# A Helical Minibinder on a T9SS Type A Sorting Domain

The starting design is an 86-residue, four-helix minibinder set against a T9SS type A sorting domain-containing protein from Profundicola chukchiensis.

Target sequence, possibly one domain of the protein: MIFSIGLANANLPMDDIDLTKVAVVDTKEKVVLYPNPATTTSEIKVISDKSRIVEVSVYSLLGNKLFERAYSGDDKTIQLNVQNYKKGKYLVKIIFSDGTSEVKALIKQ

Starting design: DSEFLNALYDVILKYIPFIPEKEKKEFAKKAEKILDKIEKLAEKADMSPYVKTLEKMGGFKSAKDLIKFLEKVLKVVEREVKKANQ

Helix 1 lies across the target's strands, with binder Tyr9 and Leu13 on a patch that includes target Leu91 and Val103. Helix 2 covers the target's Leu61 and Leu62 and forms salt bridges with its Lys89. Helices 3 and 4 meet the target's N-terminal segment. All structures here are modeled, and every statement about binding is a prediction drawn from them, not a measurement.

## The inner helices

The first step, L35F/K56N, sends computed binding sharply down. Binder Leu35 rests against target Lys89, whereas the bulkier phenylalanine only grazes that residue and Leu61. Position 56 has no lasting contact in either form. The binder shifts and its Ser2 and Asn6 lose contacts, perhaps because the ring fits poorly, though the edits cannot be separated.

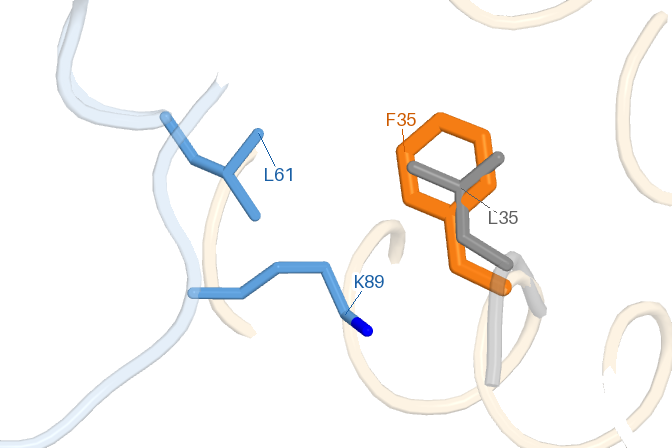
L35F beside target Leu61 and Lys89, with the old side chain gray, the new one orange and target residues blue. In every panel, a dashed line is a polar contact in that particular model; the text goes by what most predictions agree on, which may be fewer bonds.

T53L leaves computed binding essentially unchanged. The binder moves, and position 53 trades target Ile17 for Leu12. One hydrophobic partner seems to substitute for another, and the starting sequence remains the working design.

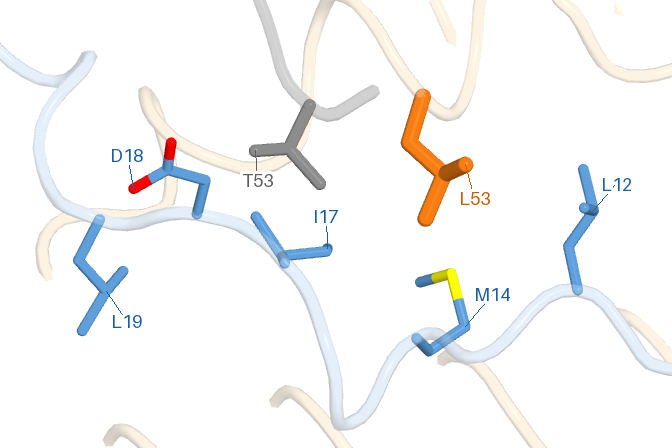
T53L with target Leu12, Met14, Ile17, Asp18 and Leu19.

## Helix 1 and the far side of the interface

With Y9I/D65T, the design is far less likely to bind, by the model. Binder Tyr9 spreads over target Leu91, Val103, Lys104 and Ala105, while Asp65 has no regular partner. The variant cannot be placed reliably, so no new contacts explain the result. Both edits introduce beta-branched residues, which helices tend to disfavor.

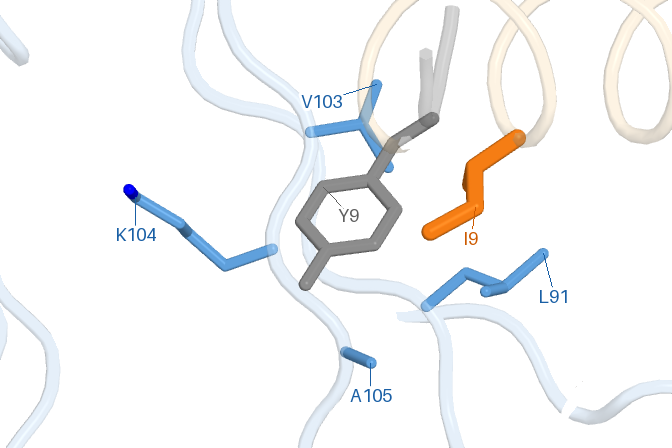
Y9I with target Leu91, Val103, Lys104 and Ala105.

Y9A/I16L is predicted to impair binding severely. It removes the tyrosine ring and reshapes the side chain lying against target Leu61 and Gly63. Again no dependable binding position emerges, and either edit could be responsible.

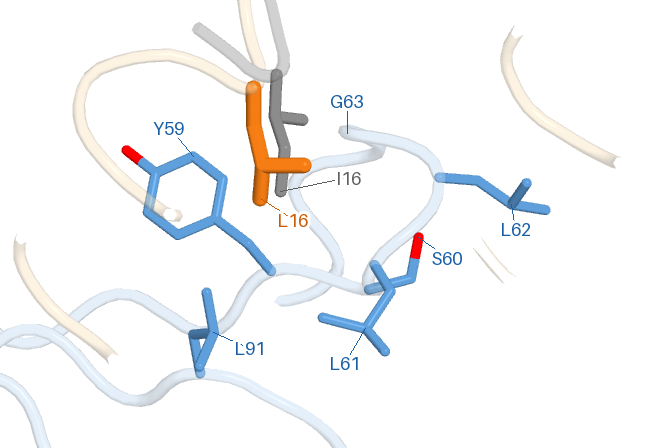
I16L near target Tyr59, Leu61, Gly63 and Leu91.

D10S/T53S makes computed binding go up, and both serines enter the working design. Position 10 only brushes target Val103, before and after. As the binder shifts, position 53 moves from target Ile17 to Leu19, and binder Asn6 loses its contacts. Less charge near the hydrophobic strands or a better fit for the N-terminal segment could each account for the gain.

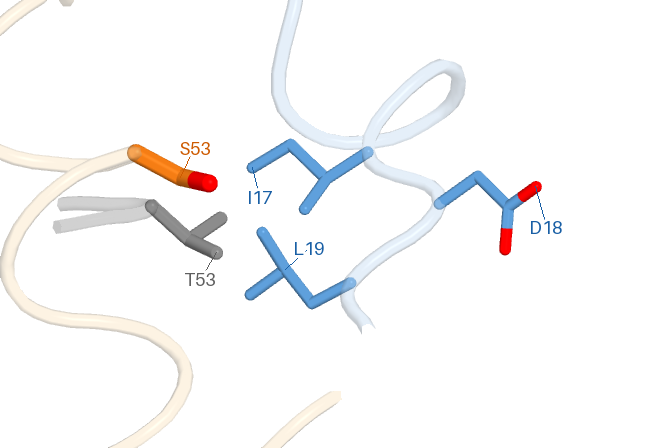
T53S with target Ile17, Asp18 and Leu19.

## The loop carrying target Leu61 and Leu62

A28W is predicted to impair binding greatly. Like the alanine, the tryptophan contacts target Leu61 and Leu62, and it adds a hydrogen bond to the Leu61 backbone. However, binder Glu32 and Leu35 stop packing against target Lys89, and binder Tyr9 leaves target Lys104. The large ring probably props the surfaces apart.

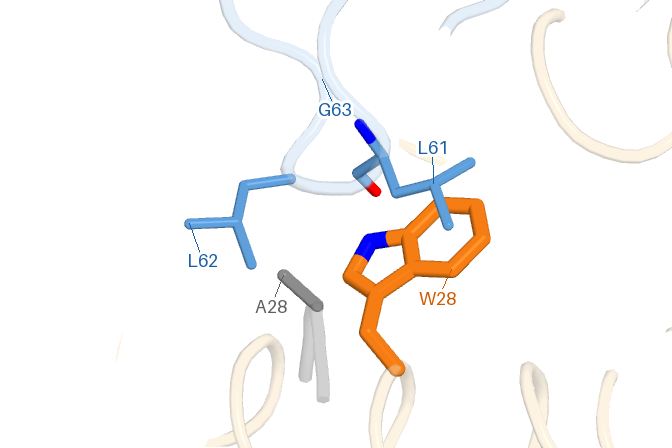
A28W against target Leu61, Leu62 and Gly63.

After F27M/A28I, computed binding falls steeply. Methionine loses the faint contact of binder Phe27 with target Leu61, while isoleucine keeps both of the alanine's partners. Binder Lys24 gains a hydrogen bond to the target's Leu62 backbone, but binder Glu32 again stops packing against target Lys89. This repeated loss suggests little spare room at position 28, although F27M may contribute.

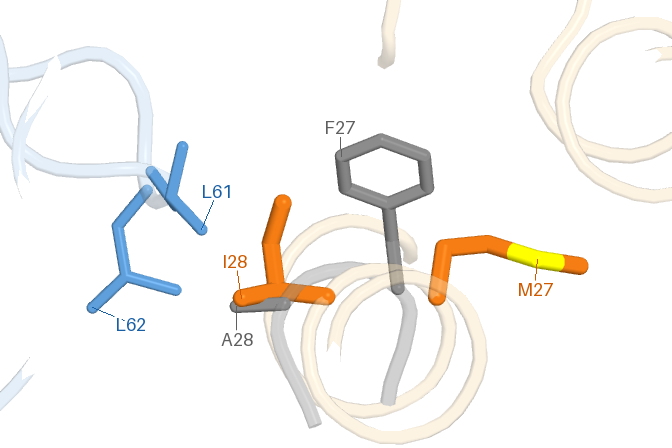
A28I and F27M beside target Leu61 and Leu62.

## The strand face and target Lys89

Y9A/M57A is predicted to improve binding and is carried forward. Binder Ala9 retains only target Ala105, and Ala57 scarcely reaches target Ile17, which the methionine contacted. The binder resettles: its Asn6 hydrogen-bonds to the target's Ala105 backbone and its Glu32 reaches target Gly88. Its Ser2 loses a hydrogen bond to target Glu29, which binder Glu3 now approaches.

Smaller side chains may allow closer seating, though neither edit is tested alone. The tyrosine is evidently dispensable here, which casts suspicion on I16L in the earlier pair, but that step also lacked the two serines and Ala57.

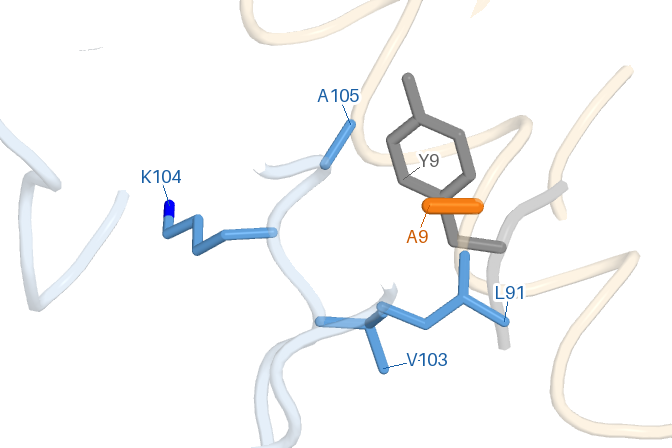
Y9A with target Leu91, Val103, Lys104 and Ala105.

With E3D/E32N, the design is less likely to bind, by the model. Position 3 stays acidic and close to target Glu29. Binder Glu32 touches target Leu61, Gly88 and Lys89, engaging the lysine through both a salt bridge and a hydrogen bond to its backbone. The shorter, neutral asparagine keeps only Leu61, making it the likelier cause.

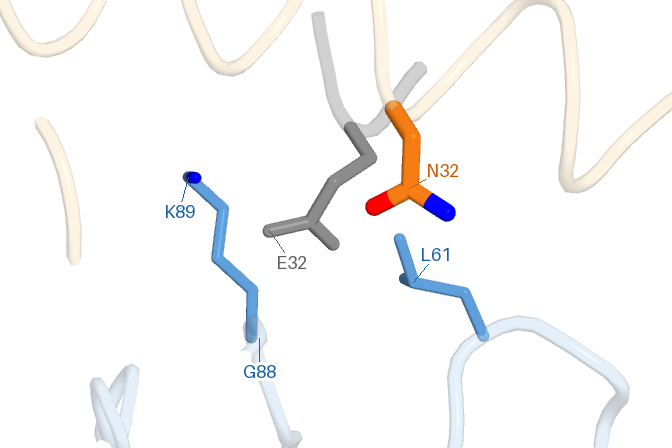
E32N with target Leu61, Gly88 and Lys89.

## The N-terminal segment and helix 2

V76S makes computed binding rise and joins the working design. Valine presses against target Leu19, while serine hardly reaches it, so the gain does not come from added packing at this position. Binder Lys83 is no longer close to target Lys21, and relief of that repulsion may help.

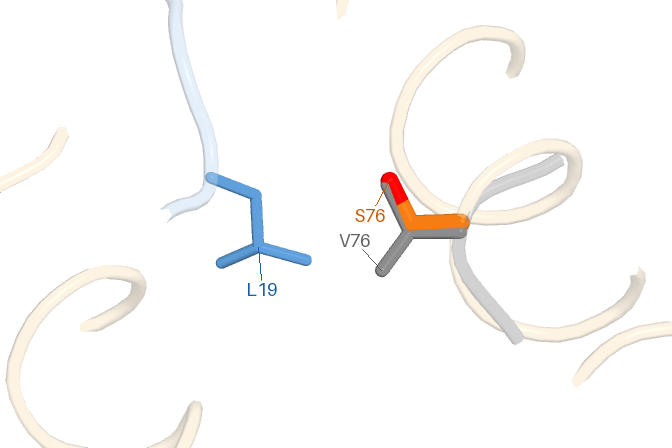
V76S beside target Leu19.

F4W/E32D brings computed binding far down. Neither residue at position 4 holds a contact with the target. Aspartate keeps the salt bridge to target Lys89 but loses the backbone hydrogen bond and the packing against Gly88 and Lys89. The binder shifts, its Leu5 reaches target Ala105, and its Leu35 and Glu39 lose packing. Charge alone seems insufficient at position 32, though the tryptophan may also disturb the fit.

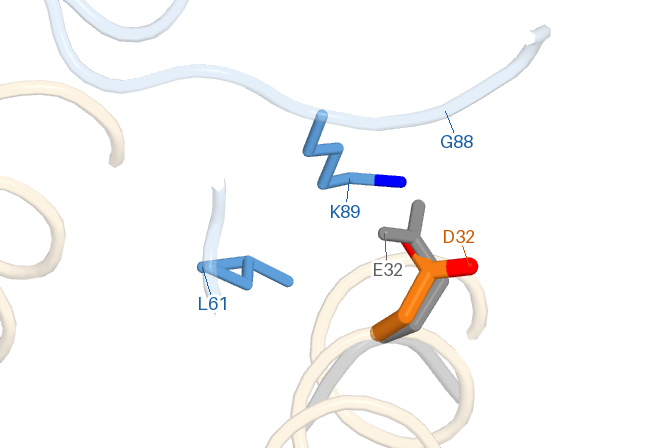
E32D with target Leu61, Gly88 and Lys89.

F69I/V73P is predicted to impair binding heavily. In the working design, binder Phe69 lies against target Ile17 and binder Val73 against target Leu19; neither replacement keeps its partner. The binder moves, and its Pro49 releases target Lys21 and Val22. Proline cannot donate a backbone hydrogen bond and may distort helix 4, but its share of the loss is unknown.

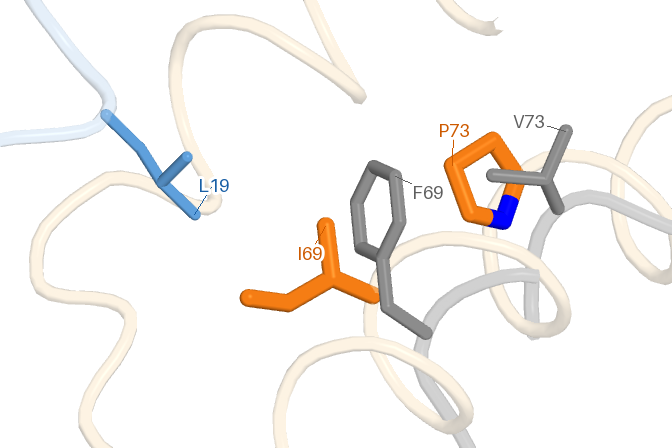
F69I and V73P near target Leu19, with the old binder superimposed on the new pose.

Y50K makes no appreciable difference to computed binding and is not kept. Binder Tyr50 covers target Leu19, Thr20 and Lys21, whereas lysine finds no stable partner. The binder shifts, and its Pro49 and Ser53 lose their hydrogen bonds to this segment. The contacts do not explain why so much can be lost at so little cost.

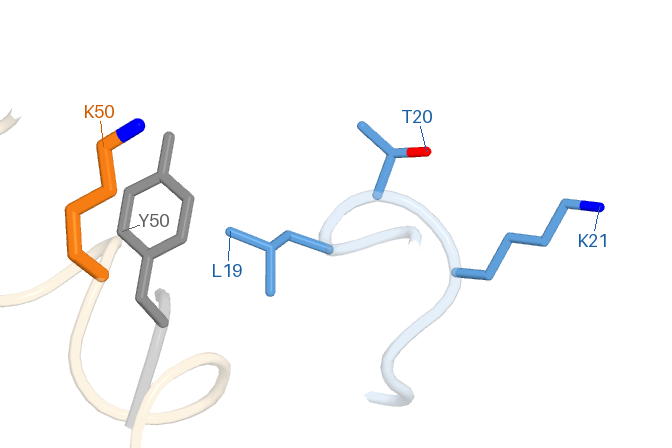
Y50K with target Leu19, Thr20 and Lys21.

## Charges facing target Glu29 and Lys89

D1R makes the design much less likely to bind, by the model. Binder Asp1 sits near target Glu29, so a positive charge might seem suitable, yet arginine makes only glancing contact. Farther away, binder Val73 leaves target Leu19. These changes do not readily explain a loss this large.

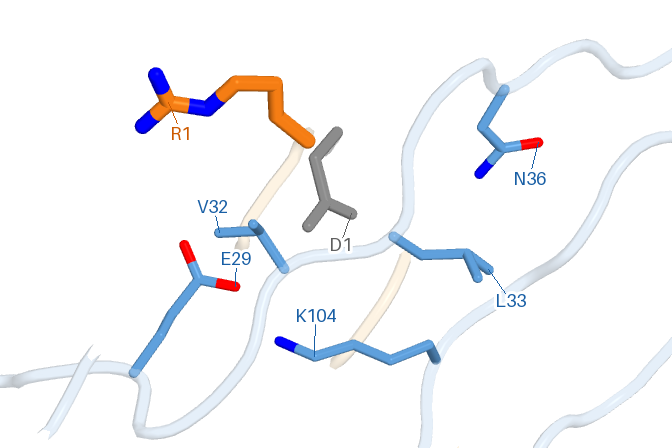
D1R with target Glu29, Val32, Leu33, Asn36 and Lys104.

With E32K/Y50F, computed binding drops sharply. The new lysine faces target Lys89 with a like charge and keeps only a trace of contact with Leu61. Phenylalanine loses the tyrosine's contacts, and as the binder shifts, its Pro49 and Lys52 let go of target Val22. Since Y50K sheds similar contacts at little cost, the charge reversal is the stronger suspect.

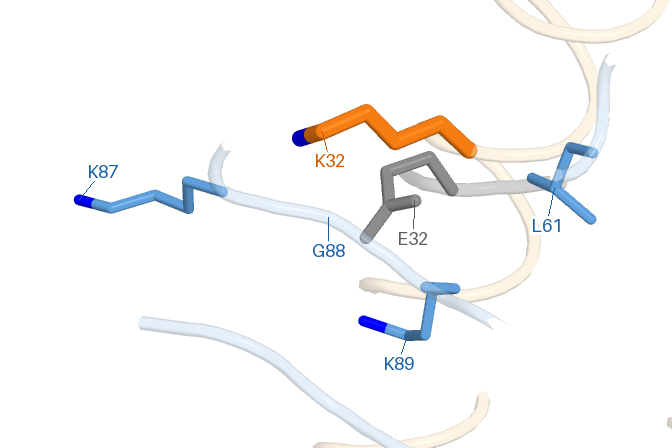
E32K with target Leu61, Lys87, Gly88 and Lys89.

E3S is predicted to impair binding substantially. Serine removes the apparent repulsion between binder Glu3 and target Glu29 and forms no lasting contact, so the interface offers no explanation. Acidic residues near a helix's N-terminus often stabilize it, which might matter both here and at position 1.

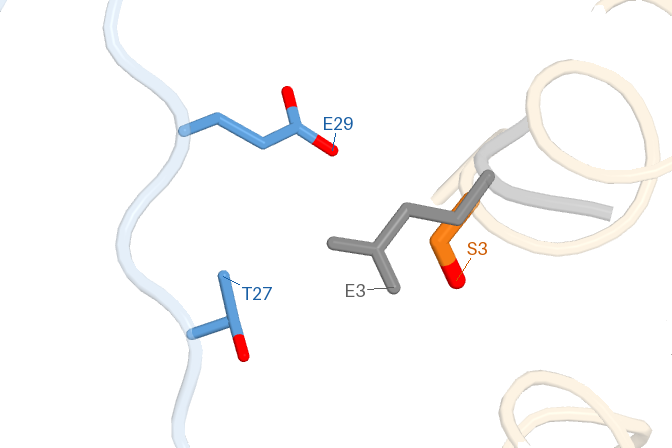
E3S with target Thr27 and Glu29.

## The interface as a whole

The best design carries Y9A/D10S/T53S/M57A/V76S. It has a confidently modeled interface and is far more likely to bind than the starting design, by the model.

Its sequence: DSEFLNALASVILKYIPFIPEKEKKEFAKKAEKILDKIEKLAEKADMSPYVKSLEKAGGFKSAKDLIKFLEKVLKSVEREVKKANQ

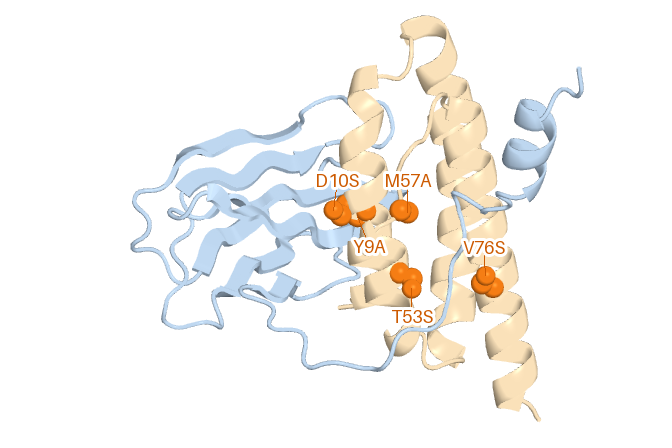
The final complex, with the target pale blue, the binder pale orange and side chains that differ from the start as orange spheres.

The predictions favor a close fit around the target's Leu61, Leu62 and Lys89. Binder position 28 suits a small alanine, and position 32 a glutamate, with both the charge and the reach to engage Lys89. Binder Leu35, Asp36 and Glu39 surround the same lysine. Binder Leu13 supplies hydrophobic packing on target Tyr59, Leu91 and Val103, and binder Ile16 on target Leu61, although none of these supporting residues is edited alone.

Small side chains are favored at binder positions 9, 10, 53, 57 and 76, with only Ser76 tested in isolation. Binder Phe69 and Val73 provide hydrophobic partners for target Ile17 and Leu19, while Tyr50 appears replaceable despite its contacts.

The predictions argue against bulk at position 28 and, less directly, against a ring at 35, a shorter or positive residue at 32, and proline within helix 4. They also favor keeping binder Asp1 and Glu3, even though both lie near the target's negatively charged Glu29.